An aspartate on one of the target's helices sits among tyrosine, leucine, serine and arginine side chains of the starting binder. The target is a DUF2007 domain-containing protein from Methanomicrobiaceae, and the binder is a 93-residue minibinder with three helices. Every complex described here is a model, and every outcome is a prediction drawn from such models rather than a measurement.

Target sequence: MVIRVHEQKDLIEKVKLVFSNYTDLDIVMGELASLGFLRTGGNPDILALENTELELYIHINIDNNEKILNYEVLTFDDIKKSLE

Starting binder: GPRSPARRAYERLQAAARRFRRSPTYPEFQRIQARLDALYARLRRVLDERPGDPAGLAEARRISAELRAYRRRENELLPEPTEAWIELRRALQ

Structure prediction before any mutation:
Amino acid sequence: MVIRVHEQKDLIEKVKLVFSNYTDLDIVMGELASLGFLRTGGNPDILALENTELELYIHINIDNNEKILNYEVLTFDDIKKSLE
Amino acid sequence: GPRSPARRAYERLQAAARRFRRSPTYPEFQRIQARLDALYARLRRVLDERPGDPAGLAEARRISAELRAYRRRENELLPEPTEAWIELRRALQ
């Protein structure tokens, strides 16, 4: 694996802090963009983001008013394990 | 050998992402992402530099309305990647 595991774990913790510190979607999205996350998919209910360098996905579930309901962080490895 | 539903969904996601990046709409998507990034940075500056200021709050609300409009346009450009992501999530359960 080429990925640097310590930097990935650090990024996951930074993501958790963003959602812990902020509830406003616009602020959260701005913080995630500054951490290198880009939109890769989503509809009004689910926003999907990716940091390709550190191989992380984020899914944010939102309601009709764009209020954050919950989020998930997934590694590419989590996905690969489910493909076996 | 045989491919699982999750592997098929992952392969479709990767193919959808490749098609999207080569599509004639991808340059517009990139411009929208750049505008969103600029608006996020502007919002952060307003909130950091003018906390509690009524003029700053009014500016933040205008920026948020614009962000919402651009996110809607971003969603309009992502239907195939979005569908592929939903399929993958379902298969991973």

That aspartate is Asp26. The site continues across the target's strands, including Arg39 through Asn43 and His59, to a helix bearing Ile79 and Leu83. Each variant makes substitutions in the parent sequence, meaning the best binder so far.

The first variant, L43K, replaces a helix 2 leucine that rests against target Asp26. The result is a predicted gain, and the substitution enters the parent sequence. Lys43 still lies against Asp26 and forms salt bridges with it and with target Asp24. Lysine probably suits this spot because its hydrocarbon stem preserves packing while its positive tip complements the acids.

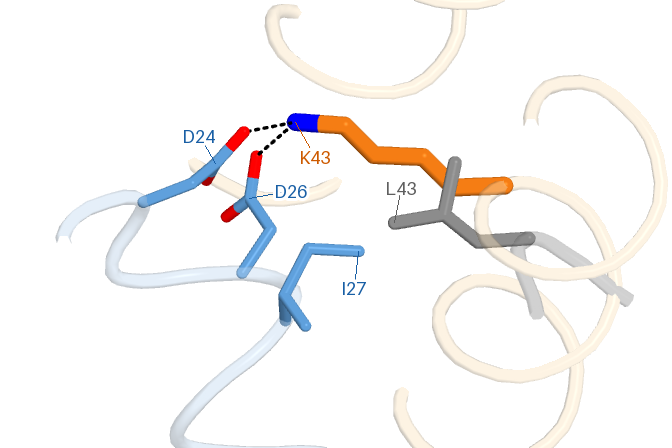
L43K beside target Asp24, Asp26 and Ile27, with the old side chain in gray, the new in orange and target residues in blue. Only one of the repeated predictions is pictured each time, with dashes for its possible hydrogen bonds; the text goes by what most predictions agree on, which may be fewer bonds.

R22E, Q33E and R89M come together. In the binder, Arg22 has no lasting target contact, Gln33 grazes target Arg39, and Arg89 hydrogen-bonds to target Asn61. This variant outperforms in silico, and all three substitutions are carried forward. Met89 settles against target His59 and Leu74, Glu33 brushes Leu38 and Arg39, and Glu22 stays out of contact. Nonpolar packing by methionine is a plausible cause, though its contribution is not isolated.

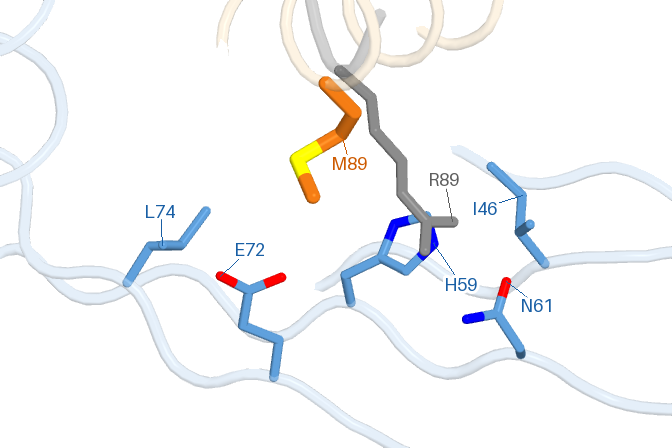
R89M with target Ile46, His59, Asn61, Glu72 and Leu74.

L13I, F29M and E74Q alter a leucine touching target Tyr57, a phenylalanine against target Arg39, and a glutamate salt-bridged to that arginine. The combination is predicted to be damaging. Ile13 and Met29 lose steady contact, while Gln74 holds Arg39 through packing and a hydrogen bond. Lost packing and lost charge pairing may both contribute.

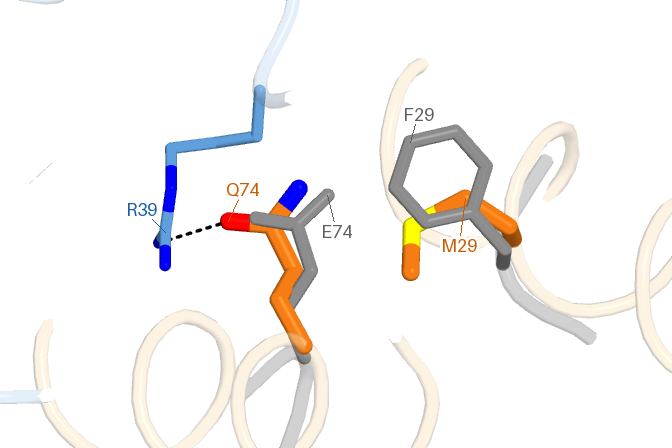
E74Q and F29M around target Arg39.

In T25D, S64K and L92R, the original threonine is off the interface, the serine hydrogen-bonds to target Asp26, and the leucine skims target Leu74, Ile79 and Ser82. By the model, this variant is less likely to bind. Asp25 finds no partner, Lys64 only grazes target Asp26 and Glu66, and Arg92 meets Leu74 and pairs with target Glu72. The new salt bridge apparently cannot offset the other changes.

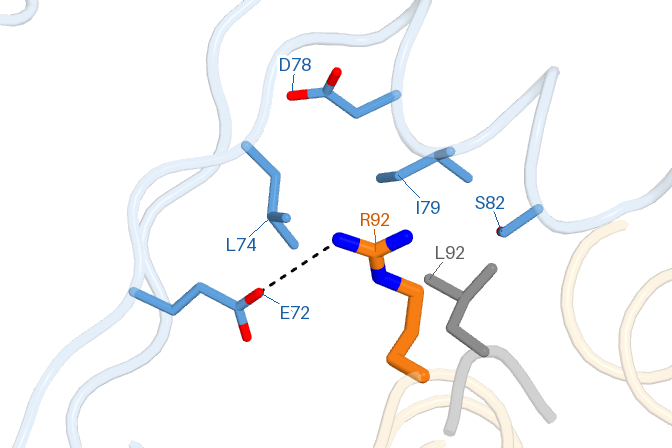
L92R with target Glu72, Leu74, Asp78, Ile79 and Ser82.

L92R alone replaces the same lightly engaged leucine, and it gives a predicted loss. Arg92 again pairs with target Glu72, but binder Arg68 loses its salt bridge to target Glu66, and binder Trp85 its hydrogen bond to target His59. Accommodating a long, charged side chain beside this largely nonpolar patch may shift helix 3.

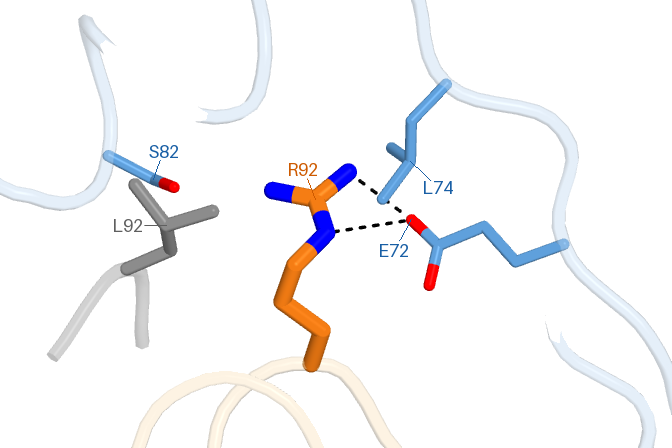
L92R near target Glu72, Leu74 and Ser82, with the old binder overlaid on the new pose.

A38E, at an alanine with no steady partner, accompanies S64K and L92R, which replace the serine bonded to target Asp26 and the leucine near target Ile79. The set is expected to hurt. Glu38 stays unengaged, Lys64 forms a salt bridge with target Glu66, and Arg92 forms one with Glu72 while touching Ile79 and Ser82. Since L92R is unfavorable alone, it may explain this loss too.

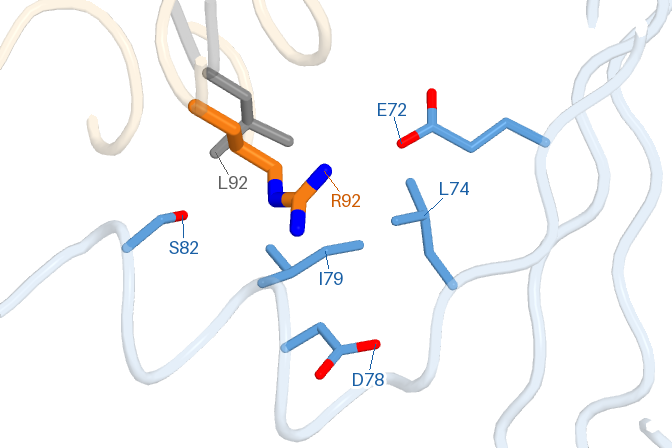
L92R among target Glu72, Leu74, Asp78, Ile79 and Ser82.

G56A adds a methyl group to a helix 3 glycine that lies away from the target. The variant underperforms in silico. Ala56 makes no target contact either, although packing shifts around target Arg39, Gly42 and Asn43. Alanine usually stabilizes helices relative to glycine, and the contacts offer no clear explanation here.

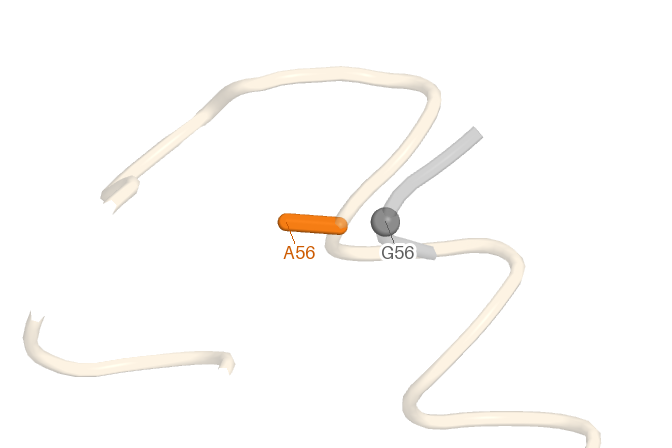
G56A, with no target residue near enough to draw.

F29H exchanges the phenyl ring lying against target Arg39 for a smaller, polar ring. The substitution is predicted to be tolerated, with no clear advantage, so the parent sequence keeps Phe29. His29 only brushes the arginine, which suggests that close packing at this position is dispensable.

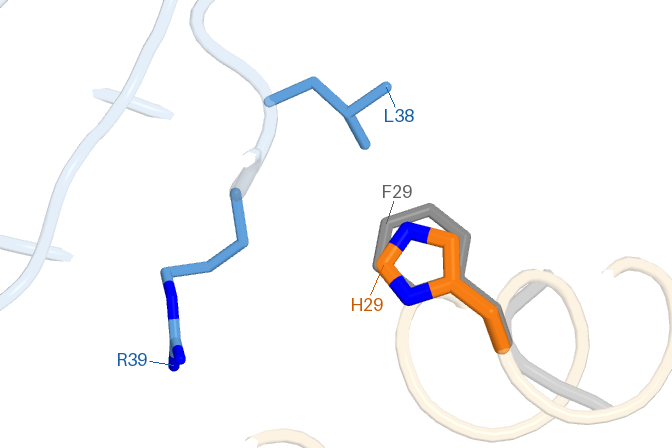
F29H beside target Leu38 and Arg39.

E33L replaces a glutamate in glancing contact with target Leu38 and Arg39. A predicted loss follows. Leu33 rests on Leu38, but binder Phe29 leaves Arg39, and binder Thr82 loses its hydrogen bond to the backbone of target Gly42. The added nonpolar contact may come at the expense of the fit nearby.

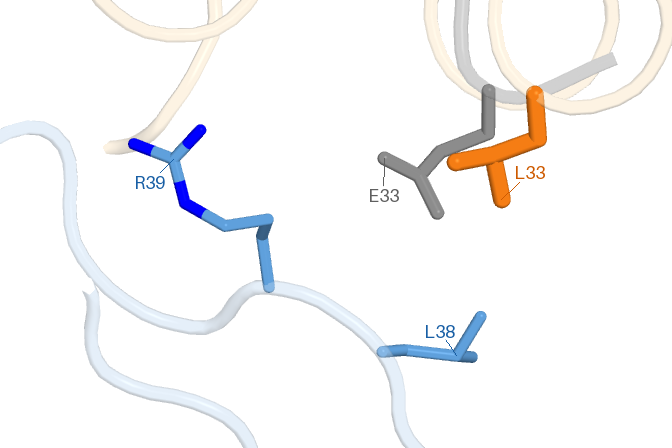
E33L next to target Leu38 and Arg39.

Y40F removes the hydroxyl from a helix 2 tyrosine covering target Asp26, Met29 and Gly30. This is predicted to be damaging. Phe40 still touches Gly30 but now faces Ile27 and Glu31, and helix 3 loses contacts with target Gly42. The hydroxyl may help orient the ring, although no hydrogen bond from it is evident.

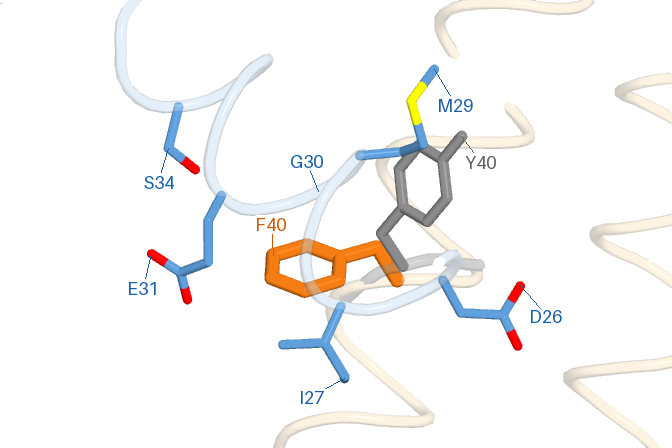
Y40F with target Asp26, Ile27, Met29, Gly30, Glu31 and Ser34.

L78E puts an acid in place of a helix 3 leucine lying across target Arg39, Thr40 and Gly41. The model makes this variant less likely to bind. Glu78 holds no steady contact, even with the arginine nearby. Leucine probably works by covering the strand, whereas a carboxylate prefers to stay in water.

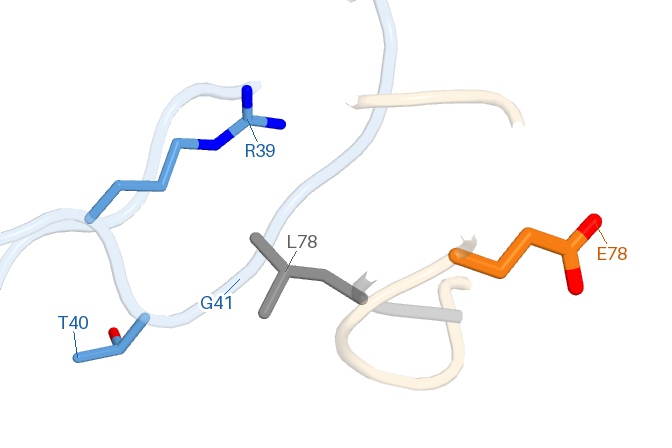
L78E with target Arg39, Thr40 and Gly41.

R68L changes an arginine that both leans on target Glu66 and forms a salt bridge with it. The substitution is expected to hurt. Leu68 still touches this loop glutamate but cannot complement its charge, which is the likely cost. Contacts with target His59 and Ile79 are lost as well.

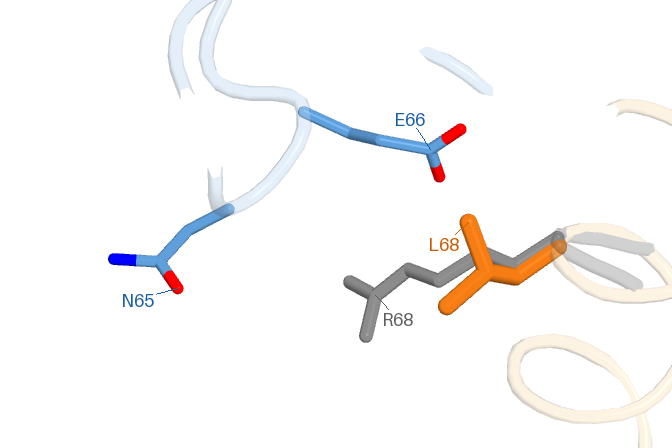
R68L beside target Asn65 and Glu66.

E33Q, K43L and N75D affect the glutamate near target Leu38, the lysine paired with target Asp24 and Asp26, and an asparagine that hydrogen-bonds to target Arg39 and touches Gly42 and Asn43. Together they underperform in silico. Gln33 rests on Leu38 and Asp75 gains a salt bridge to Arg39, but Leu43 retains only packing against Asp26. Undoing the advantageous L43K probably accounts for at least part of the loss.

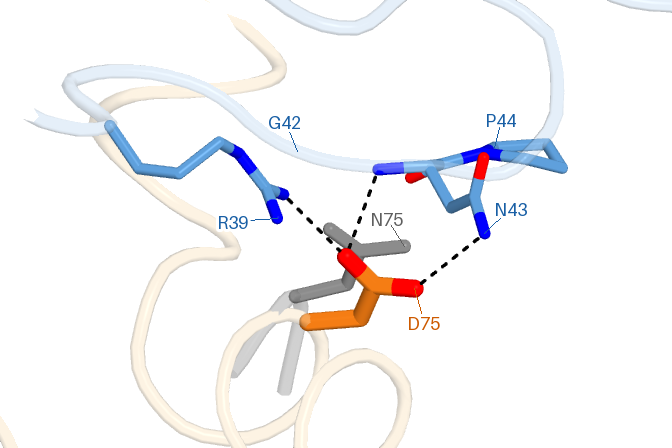
N75D with target Arg39, Gly42, Asn43 and Pro44.

A6N, L78E and T82I replace an alanine grazing target Leu83, the leucine over target Arg39 to Gly41, and the threonine bonded to the target's Gly42 backbone. The predicted loss is large. Asn6 gains a hydrogen bond to the backbone of target Ser82, but Glu78 scarcely reaches Thr40, and Ile82 lies along Gly41 to Asn43 without a hydrogen bond. L78E is unfavorable alone, and changing the next helical turn may compound the damage.

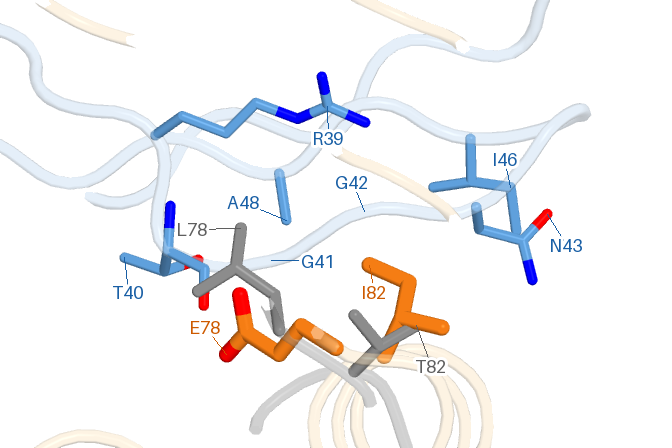
T82I and L78E with target Arg39 through Asn43, Ile46 and Ala48.

R44F, L67H and R68S alter an arginine bonded to target Tyr22 and Glu31, a leucine against target Asp26, and the arginine paired with target Glu66. This variant is less likely to bind, by the model. Phe44 contacts target Tyr22 and Ile27, His67 meets Asp26 and Met29, and Ser68 hydrogen-bonds to Glu66. Weaker charge pairing is a likely reason, since both replaced arginines made salt bridges and binder Arg71 also loses its bridge to Asp26.

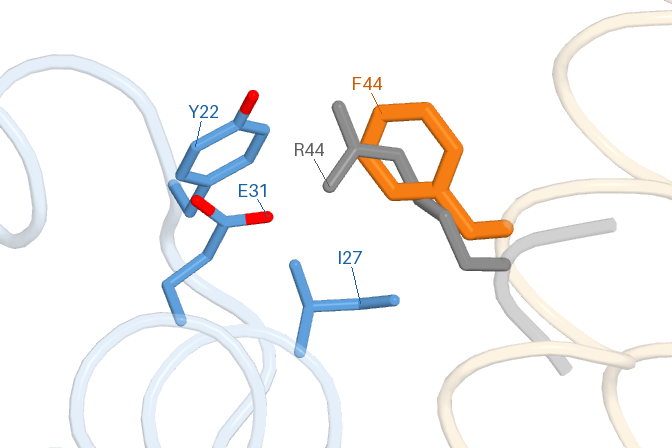
R44F with target Tyr22, Ile27 and Glu31.

T82V swaps a hydroxyl for a methyl on the threonine that hydrogen-bonds to the backbone of target Gly42. It is predicted to be damaging. Val82 sits against Gly42 and Asn43, and contacts elsewhere are unchanged. Because the two side chains have nearly the same shape, the missing hydrogen bond is the probable cause.

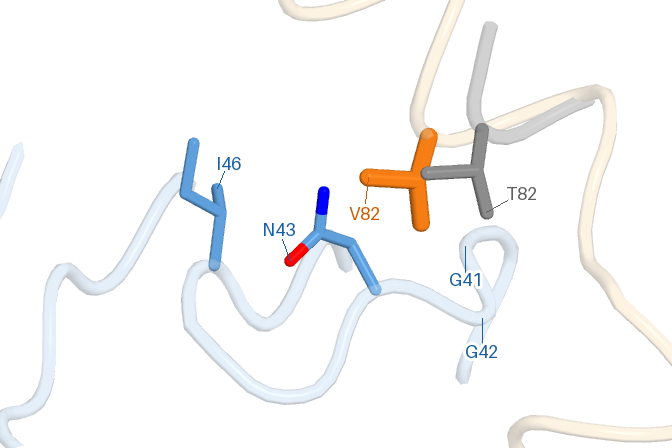
T82V beside target Gly41, Gly42, Asn43 and Ile46.

E74G, N75E and L88A replace the glutamate and asparagine that hold target Arg39, along with a leucine resting on target Ile79. The variant underperforms in silico by a wide margin. Gly74 has no steady contact, Glu75 touches target Gly42 and Asn43 and bonds to the latter's backbone, and Ala88 hardly reaches Ile79. Releasing Arg39, shrinking a nonpolar contact and putting glycine in a helix could all contribute.

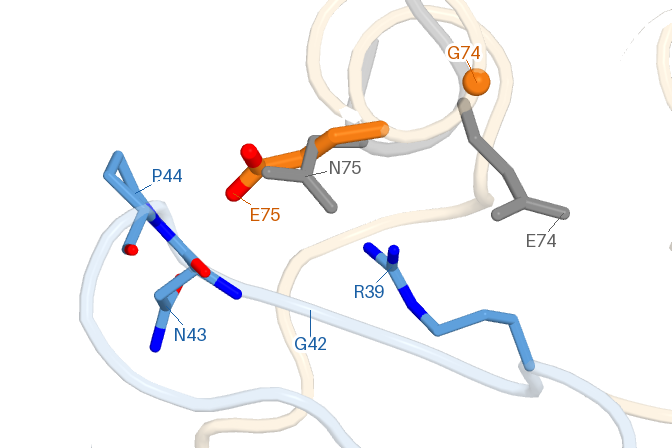
N75E and E74G with target Arg39, Gly42, Asn43 and Pro44.

The best design overall is the second variant, carrying L43K, R22E, Q33E and R89M. It is predicted to be far more likely to bind than the starting binder, and its interface is modelled with confidence.

Final binder: GPRSPARRAYERLQAAARRFRESPTYPEFQRIEARLDALYARKRRVLDERPGDPAGLAEARRISAELRAYRRRENELLPEPTEAWIELMRALQ

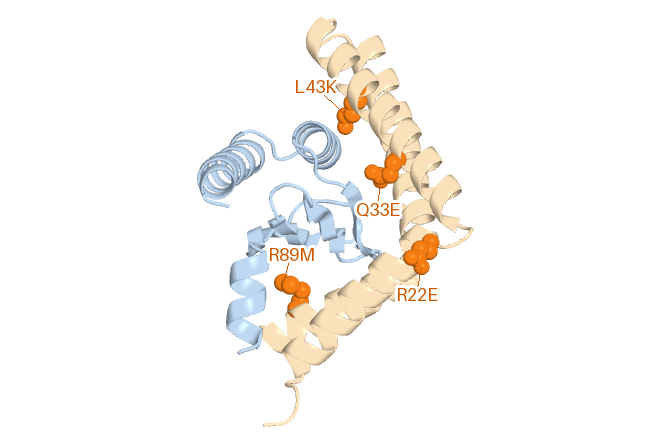
The whole final complex, with the target in pale blue, the binder in pale orange and side chains that differ from the start as orange spheres.

The predictions favor a binder that meets the target's acidic patch with positive side chains: Lys43 for target Asp24 and Asp26, Arg44 for Glu31, Arg68 for Glu66, and Arg71 for Asp26 and Glu66. Beside them, binder position 40 prefers tyrosine to phenylalanine. Along the target's strands, the favored arrangement has binder Glu74 and Asn75 holding Arg39, Leu78 covering Arg39 to Gly41, and the Thr82 hydroxyl bonding to the Gly42 backbone. Farther along helix 3, the best model uses large nonpolar side chains, with Trp85 and Met89 against target His59 and Leu74, and Leu88 against Ile79. Binder position 29 accepts either phenylalanine or histidine.

The predictions argue against glutamate at binder position 78, arginine at 92, leucine at 33 or 68, alanine at 56, and removing the hydroxyl at 82. They also caution against judging a substitution by a new salt bridge alone, since it can arrive together with lost contacts elsewhere.